# Reading a helical binder against a bacterial transcription elongation factor

The target is a transcription elongation factor from the bacterium *Psychromonas*, a protein of the kind that acts on RNA polymerase while it makes RNA. The sequence may be only one domain of it.

Target sequence: MNKIQLHQQLMVHLQQLLDNAKAAAKRAHETATSEENIAENKYDTLALEAAYLAQGQSQRVTQCQADIDACINLPLGKSSIVELGAVIVLLDQHDQAKYLLICPVAGGMKLQWGEHVIQVVTPQSPIGAAVFKQPVNQEISMTIAGKSQHYEILQII

The site has two parts. One is helical: Leu17, Leu46, Ala50 and Leu53 offer oily surface, with the charged residues Arg27, Glu49 and Arg60 among them. The other is built of strands and loops, and is more polar: Lys98, Lys110 and Lys147 bring positive charge, while Thr122, Ser125 and Tyr151 can form hydrogen bonds.

The binder is a 66-residue miniprotein with three helices.

Starting binder: NKEEEAKELMKELEKDAEEMAKILKEAFDGDDDDDSNEISAPEELDYLAPEFYFKALDFMTVLIAL

Modelled complex:
């Protein structure tokens, strides 16, 4: 697996989210503006409720597009420190590897890195903040879900 | 057809709810409770919970159109 294929996988997932959001927004907009719902009664509560749903879905479309824009030019080059676009391998206290992709958005999304699951994290998340701008061999300590976690940055790809 | 769309969305919501419930069960299962007052949800839910929420809004839209 190379980083170009990983980036394509990320963009496919982000595009699917946008497509789903657009479909939902279209359904809500059509319901809110249906000629059957607004013929002679502009204050019909059903049409008003559909309009509120359409606003929510439209805001989601805007966010999904912004997420794509934030990731479309993600740097894929190798770096000596953890930067946006880095793939990192963390080794925990039990010698188990965790694979992360550092992105400005989409925290929590799961992708495939070869046979491994790789998780997207942002620099604002607890683990993302701990690793961001750190070099290989940096030791990391944090608390997640009330449990103490210890990692070492084994590799930056 | 609006009825078929509603059934499909309901099935997707049920599947997503089961996935989130599994994540929560695995995160808090076992004897590793150290009695700290710090409770945080797994980061996986940062991605899944908004998706579930907007699918639920979409389901309500389809119900209105019935």
């Amino acid at each position: 697996m190379n980083k170009i294929q990983l980036h394509q996988q990320l963009m496919v997932h982000l595009q699917q989210l946008l497509d789903n959001a657009k479909a939902a927004a279209k359904r809500a907009h059509e319901t809110a503006t249906s000629e059957e719902n607004i013929a002679e009664n502009k204050y019909d509560t059903l049409a008003l409720e559909a309009a509120y749903l359409a606003q929510g879905q439209s805001q989601r479309v805007t966010q999904c597009q912004a997420d794509i824009d934030a990731c479309i030019n993600l740097p894929l080059g190798k770096s000596s420190i953890v930067e946006l676009g880095a793939v990192i391998v963390l080794l925990d206290q039990h010698d188990q590897a965790k694979y992360l992709l550092i992105c400005p958005v989409a925290g929590g999304m799961k992708l495939q890195w070869g046979e491994h699951v790789i998780q997207v994290v942002t620099p604002q998340s607890p683990i993302g903040a701990a690793v961001f701008k750190q070099p290989v061999n940096q030791e990391i300590s944090m608390t997640i879900a009330g449990k103490s976690q210890h990692y070492e940055i084994l590799q930056i790809i | 057809n609006k009825e078929e769309e509603a059934k499909e969305l309901m099935k997707e919501l049920e599947k997503d709810a089961e996935e989130m419930a599994k994540i929560l069960k695995e995160a808090f299962d076992g004897d590793d409770d150290d009695d700290s007052n710090e409770i945080s949800a797994p980061e996986e839910l940062d991605y899944l919970a908004p998706e579930f929420y907007f699918k639920a809004l979409d389901f309500m839209t389809v119900l209105i159109a019935l």

In the starting model, binder helix 3 does most of the work. Its Glu44, Glu51 and Asp58 pair with the target's Lys110, Arg60 and Arg27, and its Leu57 and Ile64 cover oily surface. Structures and outcomes alike are computed: a model's score for the predicted interface, not a laboratory assay, decides how each round is judged. Each round starts from the best design so far.

## Pro42→Tyr

What happens when Pro42, near the start of binder helix 3, becomes tyrosine? Predicted affinity holds level, and the best design so far stays as it is. Neither side chain has a lasting contact with the target. A salt bridge appears nearby, between the binder's Glu38 and the target's Lys147, but brings no visible benefit.

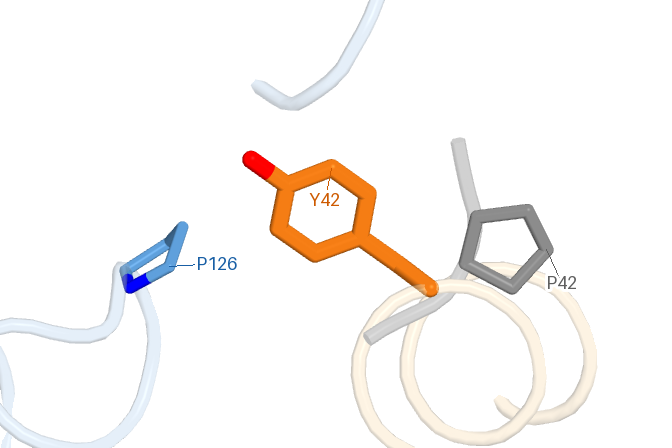
Close-up of Pro42→Tyr, with the old side chain in gray, the new one in orange and the target's Pro126 in blue. Dashes in these pictures mark polar contacts in a single prediction; some don't hold up in repeat predictions, and the text doesn't count them.

## Glu38→Phe

Glu38 sits in the loop before helix 3. What does a large aromatic ring do there? The modelled interface is essentially unchanged, so the replacement is not kept. Glutamate has no stable partner in this design, and phenylalanine finds none either. Here, swapping charge for oily bulk has little to act on.

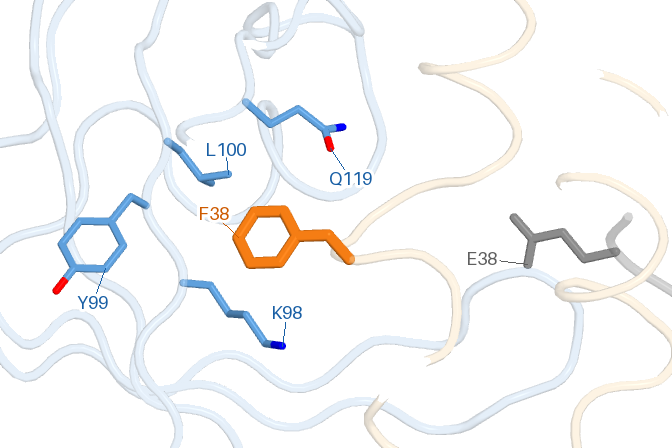
Close-up of Glu38→Phe, with the old binder laid onto the new pose, near the target's Lys98, Tyr99, Leu100 and Gln119.

## Asp46→Glu

Can a slightly longer acid at position 46, in binder helix 3, make a difference? Computed binding stays where it was, and aspartate remains. The charge is the same, and neither version holds on to any target residue.

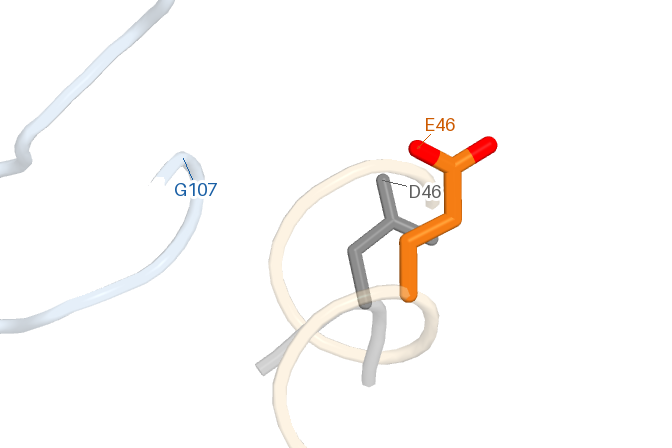
Close-up of Asp46→Glu near the target's Gly107.

## Glu44→Lys with Asp58→His

Two acids in helix 3 change together: Glu44 to lysine and Asp58 to histidine. How does the interface respond? Predicted affinity falls steeply, and both replacements are dropped. Before, Glu44 pairs with the target's Lys110, while Asp58 pairs with Arg27 and rests against Ala24. Afterward the model finds no docking it can trust, so there are no new contacts to read. Lysine at 44 probably sets positive charge against positive charge, but the round cannot divide the blame.

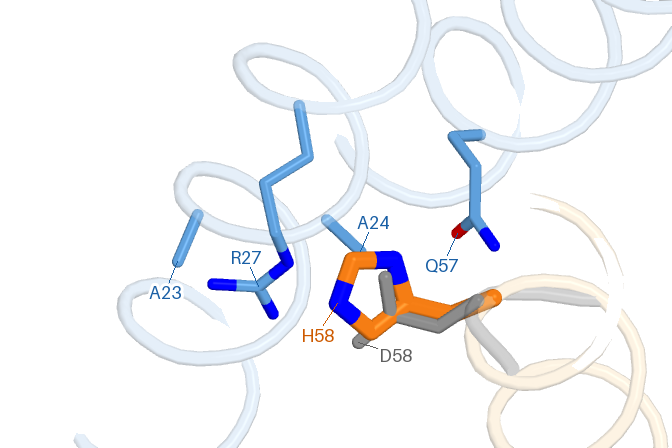
Close-up of Asp58→His, with the variant laid onto the earlier design's pose, near the target's Ala23, Ala24, Arg27 and Gln57.

## Asp34→Gln with Asp58→Val

What if Asp34, in helix 2, becomes glutamine while Asp58 becomes valine? The modelled interface deteriorates badly, and neither change is carried forward. Asp34 has no firm contact to lose, whereas Asp58 has its salt bridge to the target's Arg27. Valine cannot form one, which may contribute. Again the predicted docking is unreliable, and the two effects stay entangled.

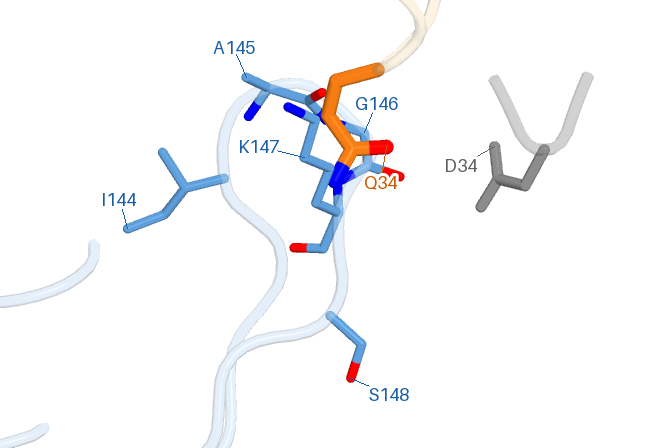
Close-up of Asp34→Gln, with the variant laid onto the earlier design's pose, near the target's Ile144, Ala145, Gly146, Lys147 and Ser148.

## Glu5→Tyr with Leu57→Asn and Ile64→Val

Three positions move at once: Glu5 in helix 1 to tyrosine, and Leu57 and Ile64 in helix 3 to asparagine and valine. Does the binder hold its place? Computed binding goes down sharply, and the best design so far is untouched. Glu5 only grazes the target's Arg27, but Leu57 covers Leu53, and Ile64 lies against Thr31, Leu46 and Glu49. The variant has no dependable docked model. Polar asparagine in an oily spot is a likely problem, though not one this trio can isolate.

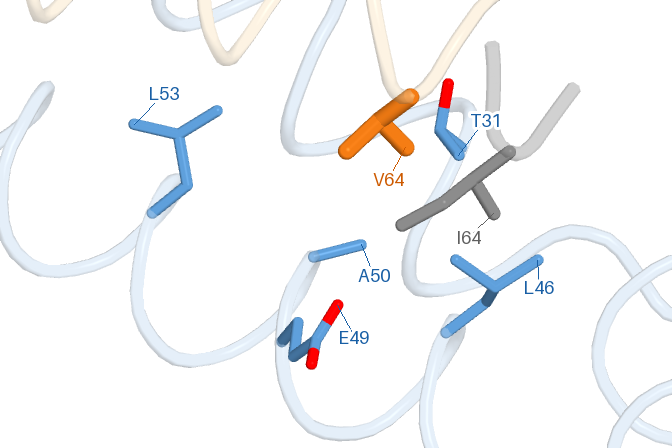
Close-up of Ile64→Val near the target's Thr31, Leu46, Glu49, Ala50 and Leu53.

## Ser40→Thr with Asp58→Glu

Now Ser40, in the loop before helix 3, becomes threonine, and Asp58 becomes glutamate. Is keeping the negative charge at 58 enough? Predicted affinity drops by a large margin, and both residues revert. Ser40 has only a marginal contact with the target's Ile144. Glutamate could still pair with Arg27 in principle, so charge alone does not account for the result. Its extra length may fit poorly beside Ala24, but threonine came along too, and the model offers no trustworthy pose to check.

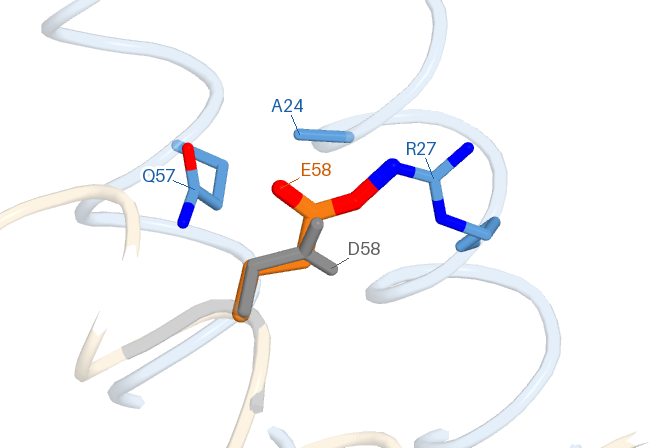
Close-up of Asp58→Glu near the target's Ala24, Arg27 and Gln57.

## Leu57→Ser

What does serine do at position 57 when nothing else changes? The modelled interface gets far worse, and leucine stays. Leu57 rests on the target's Leu53, and with serine the model loses confidence in the whole docking. This time the effect belongs to a single residue. The likely reason is that serine is small and polar where the target presents an oily side chain.

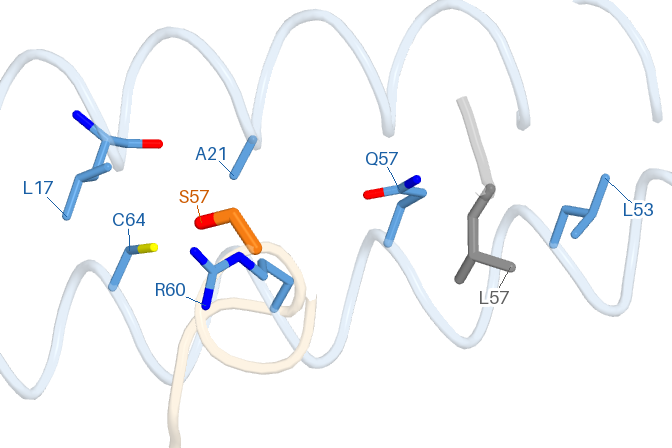
Close-up of Leu57→Ser, with the variant laid onto the earlier design's pose, near the target's Leu17, Ala21, Leu53, Gln57, Arg60 and Cys64.

## Pro50→Thr

Pro50 lies well inside helix 3. What follows when it becomes threonine? Computed binding goes up by a large margin, and Thr50 joins the best design so far. The contacts do not explain it: both residues merely brush the target's Arg60. The Glu38–Lys147 salt bridge appears, but it also formed with Tyr42, without any gain. A more plausible source is the helix itself, since proline disrupts the regular hydrogen bonding of a helix interior.

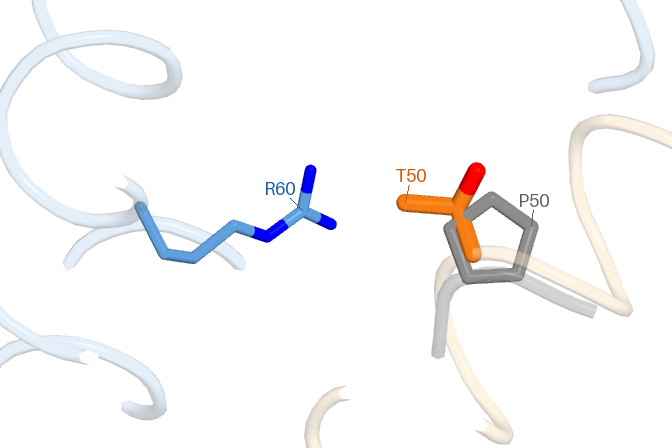
Close-up of Pro50→Thr near the target's Arg60.

## Glu5→Leu with Phe54→Tyr and Met60→Lys

Glu5 in helix 1 becomes leucine, while Phe54 and Met60 in helix 3 become tyrosine and lysine. What do they do together? Predicted affinity rises plainly, and all three are carried forward. Leu5 now lies against the target's Arg27, where glutamate had no stable contact. Tyr54 keeps what phenylalanine had: a hydrogen bond from its backbone to Gln57, and contact with Arg60. Lys60 still covers Leu53 and adds a salt bridge to Glu49, a sensible match of opposite charges. Elsewhere, the binder's Glu19 pairs with Lys110, while Glu38 loses a hydrogen bond to Gln149 and Ser40 its contact with Gln119. The credit is shared.

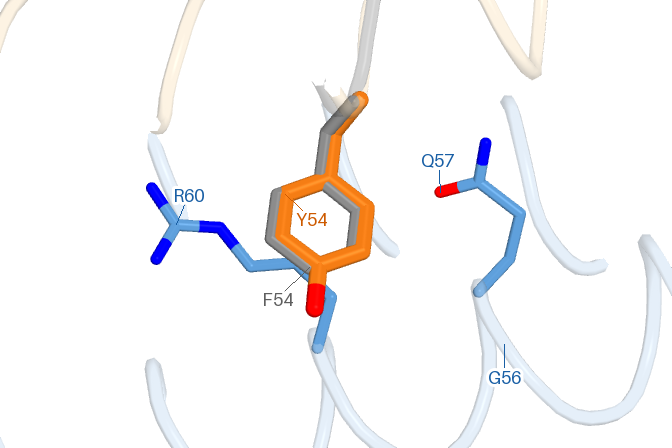
Close-up of Phe54→Tyr near the target's Gly56, Gln57 and Arg60.

## Asp35→Ala

Does the acid at position 35, in helix 2, matter? Replacing it with alanine leaves computed binding about even, so aspartate stays for now. Asp35 has no lasting contact, and Ala35 achieves only a faint one with the target's Lys98. Little is lost and little is gained.

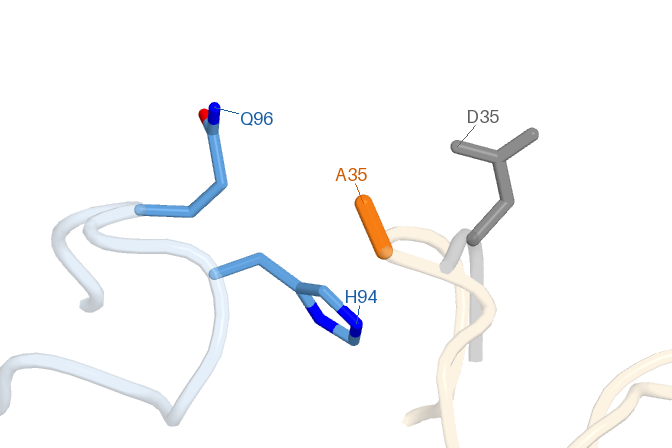
Close-up of Asp35→Ala near the target's His94 and Gln96.

## Tyr47→His with Glu51→Asp and Tyr54→Arg

Three helix 3 residues change: Tyr47 to histidine, Glu51 to aspartate and Tyr54 to arginine. How much can this face absorb? The modelled interface worsens drastically, and none of them is kept. Tyr47 covers the target's Leu17, Gly108 and Met109, Glu51 pairs with Arg60, and Tyr54 lies against that same arginine. The variant yields no convincing docking. Arginine at 54 probably crowds positive charge around Arg60, but the three changes cannot be told apart.

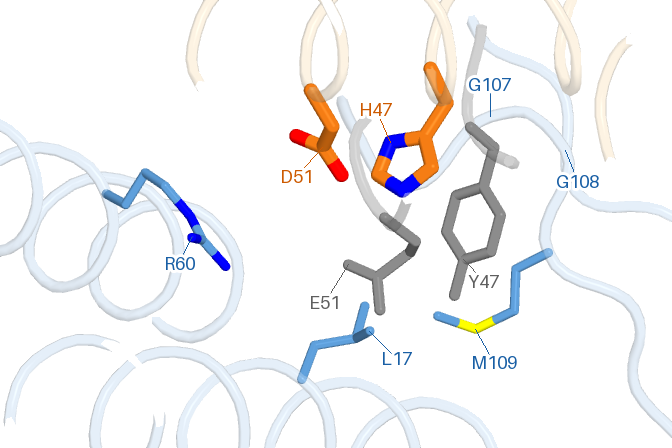
Close-up of Tyr47→His and Glu51→Asp near the target's Leu17, Arg60, Gly107, Gly108 and Met109.

## Ile39→Leu

Ile39 is in the loop between helices 2 and 3. Does leucine serve as well? Predicted affinity is practically the same, and isoleucine remains. Both side chains lie against the target's Lys98, Ile127 and Tyr151, as might be expected of two oily residues of equal size. Glu38 also comes to rest on Lys147, with no clear effect.

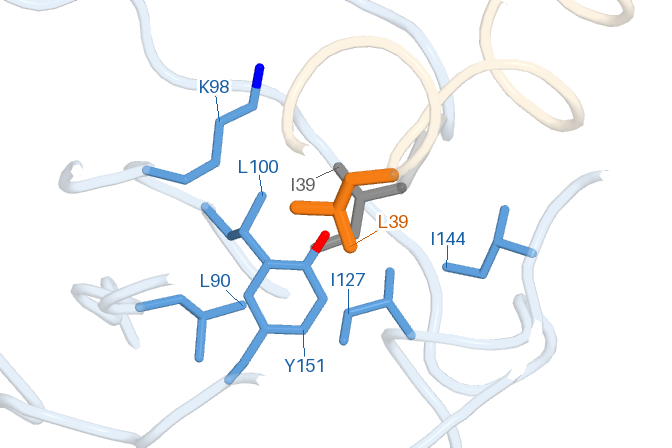
Close-up of Ile39→Leu near the target's Leu90, Lys98, Leu100, Ile127, Ile144 and Tyr151.

## Asp31→Leu with Ser36→Asp and Glu43→Lys

Here Asp31, in a loop, becomes leucine, Ser36 in helix 2 becomes aspartate, and Glu43 in helix 3 becomes lysine. Where does that leave the complex? Computed binding falls heavily, and the trio is discarded. Leu31 gains a backbone hydrogen bond to the target's Lys147, and position 36 still just grazes Lys98. The larger change is at 43: glutamate hydrogen-bonds to Thr122, including its backbone, and touches Gly107 and Ser125, whereas lysine keeps only weak contacts. Losing the acid probably hurts. The binder's Glu19 also loses its salt bridge to Lys110, and Tyr47 its contact with Leu17, so the cause is not settled.

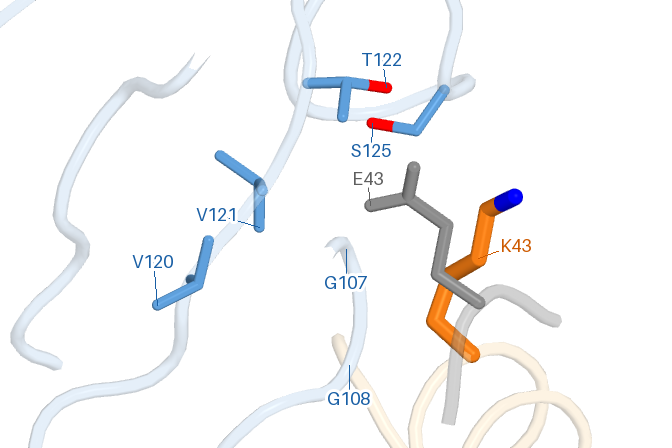
Close-up of Glu43→Lys near the target's Gly107, Gly108, Val120, Val121, Thr122 and Ser125.

## Asp33→Glu with Asp35→Ala

What if alanine returns at position 35, this time with Asp33, also in helix 2, becoming glutamate? The modelled interface improves plainly, and both replacements enter the best design so far. Glu33 settles against the target's His94, which aspartate only grazed, and its greater length may be why. Ala35 now touches Lys147. Nearby, the binder's Ser36 gains hydrogen bonds to Asp92 and Tyr151, one of them from its backbone. Since Ala35 alone made no clear difference, the gain seems to need Glu33, either by itself or with alanine beside it.

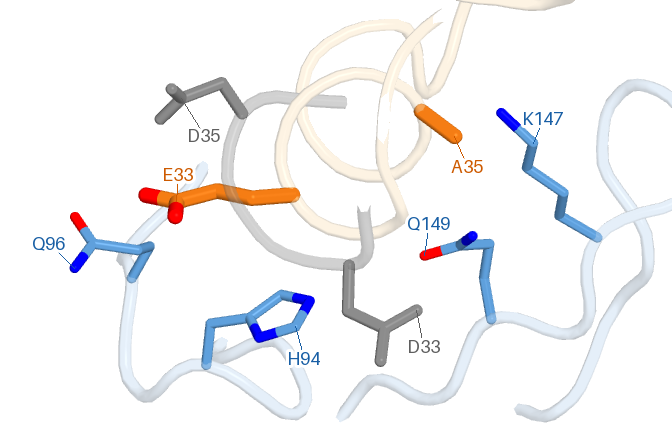
Close-up of Asp35→Ala and Asp33→Glu, with the old binder laid onto the new pose, near the target's His94, Gln96, Lys147 and Gln149.

## Pro42→Tyr with Glu43→Asp and Thr61→Val

Tyrosine comes back at 42, with Glu43 becoming aspartate and Thr61 becoming valine, all in helix 3. Do they help one another? Predicted affinity falls, and the best design so far stands. Tyr42 now reaches the target's Pro126, and Val61 adds Leu53 to the Arg27 and Ala28 that threonine already touches. Asp43, however, keeps a hydrogen bond to Ser125 and loses those to Thr122. The binder's Ser36 and Asn37 also lose hydrogen bonds, to Tyr151 and Lys98. Added contacts do not make up the difference, and which change costs most is unclear from this round.

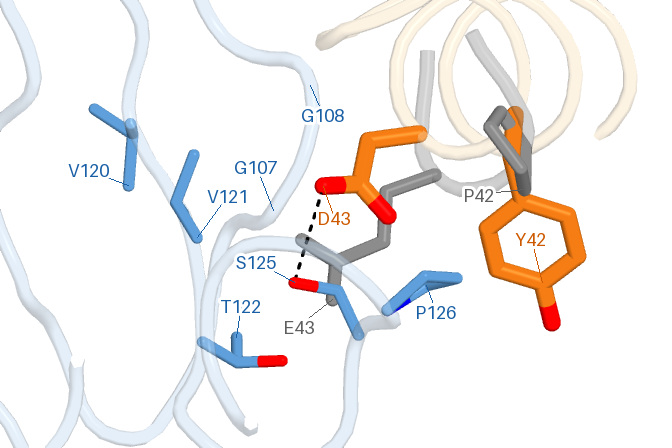
Close-up of Glu43→Asp and Pro42→Tyr near the target's Gly107, Gly108, Val120, Val121, Thr122, Ser125 and Pro126.

## Glu43→Asp

And if Glu43 alone becomes aspartate? Computed binding still goes down, so glutamate is retained. The hydrogen bonds to the target's Thr122 vanish again, leaving the one to Ser125. Ser36 loses its bonds to Tyr151, and Glu33 its contact with His94. The charge is unchanged, so the shorter side chain is the likely culprit. This replacement is enough by itself to weaken the predicted interface.

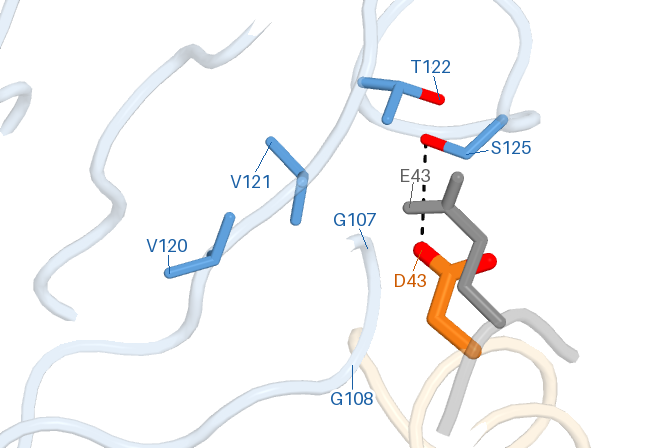
Close-up of Glu43→Asp near the target's Gly107, Gly108, Val120, Val121, Thr122 and Ser125.

## Leu57→Met

Serine failed to hold position 57 in the model. What about methionine? The modelled interface stays on a par with the best design so far, which keeps leucine. Methionine still covers the target's Leu53 and touches Gly56 as well. Both residues are oily and of similar size, which fits the even result.

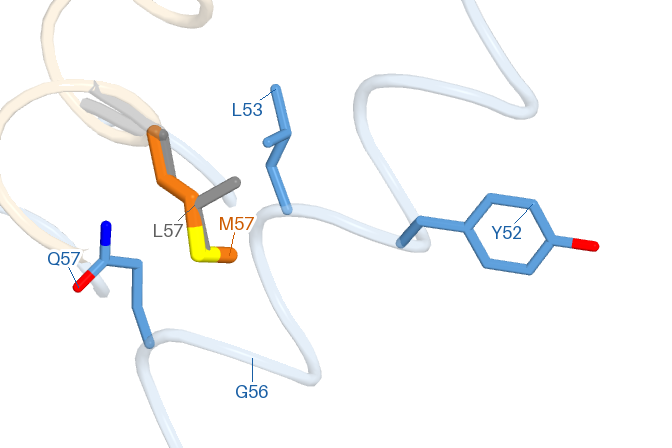
Close-up of Leu57→Met near the target's Tyr52, Leu53, Gly56 and Gln57.

## Asp58→Ser with Ile64→Leu

Finally for helix 3, Asp58 becomes serine and Ile64 becomes leucine. Can a hydrogen bond stand in for a salt bridge? Predicted affinity falls, and neither replacement is adopted. Ser58 does hydrogen-bond to the target's Arg27, but the charge pairing and the contact with Ala24 are gone. Leu64 touches Glu49 and Ala50, giving up Thr31 and Leu46. Loss of the negative charge is a reasonable suspect, though the change at 64 may share the blame.

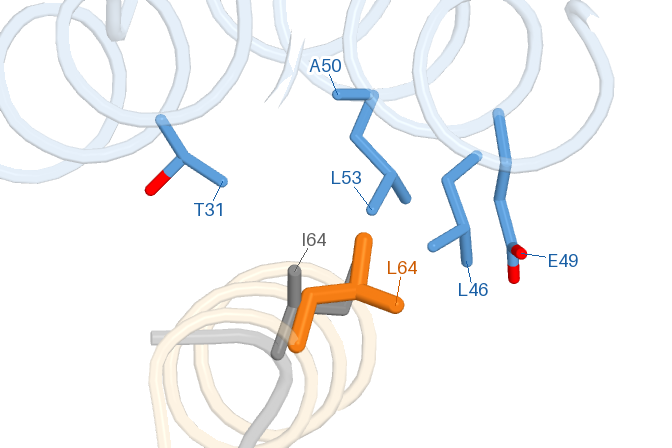
Close-up of Ile64→Leu near the target's Thr31, Leu46, Glu49, Ala50 and Leu53.

## The best design overall

The best design is the one carrying Glu5→Leu, Asp33→Glu, Asp35→Ala, Pro50→Thr, Phe54→Tyr and Met60→Lys. Its predicted affinity is far above that of the starting binder, and the model is confident in its interface. Whether it binds in reality is unknown.

Final binder: NKEELAKELMKELEKDAEEMAKILKEAFDGDDEDASNEISAPEELDYLATEFYYKALDFKTVLIAL

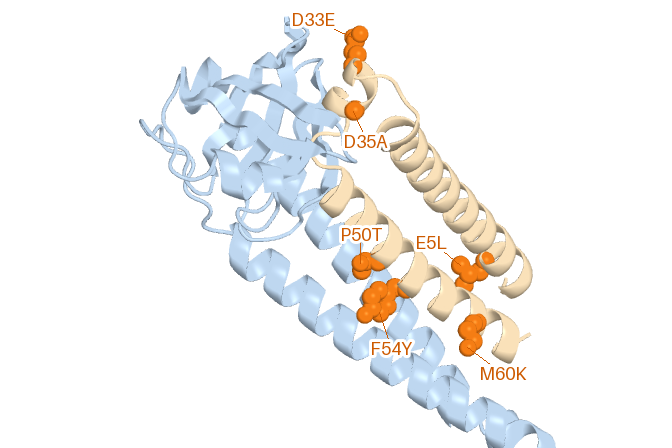
The whole final complex, with the target in pale blue, the binder in pale orange and the side chains that differ from the start shown as orange spheres.

## What this target wants from a binder

The predictions favor a helix 3 that is oily where the target is oily and acidic where it is basic. Position 57, facing the target's Leu53, is the clearest case: leucine and methionine do equally well, while serine alone is very costly. Position 64 also covers oily surface, and isoleucine is the safest choice so far, though valine and leucine were tried only alongside other changes.

Acids suit the positions facing basic residues: Glu44 toward Lys110, Glu51 toward Arg60 and Asp58 toward Arg27. At 58, histidine, valine, glutamate and serine all came with lower predicted affinity, but never alone, so the preference for aspartate is strong without being proven. Glu43 is better supported, because shortening it to aspartate is harmful by itself; it needs the reach to hydrogen-bond with Thr122.

Lysine at 60 can pair with Glu49 while still covering Leu53, and Leu5 can rest on Arg27, although these arrived together with Tyr54 and share the credit. In helix 2, glutamate at 33 appears to help through His94, perhaps with Ala35's support.

The predictions advise against proline in the middle of helix 3, a small polar residue at 57, and, more tentatively, positive charge at 43, 44 or 54. Positions 38, 39, 42 and 46 look tolerant, as single changes there left the prediction about level. One more habit is worth keeping: do not simply count contacts. The largest single gain, at position 50, came with almost no change in what that residue touches.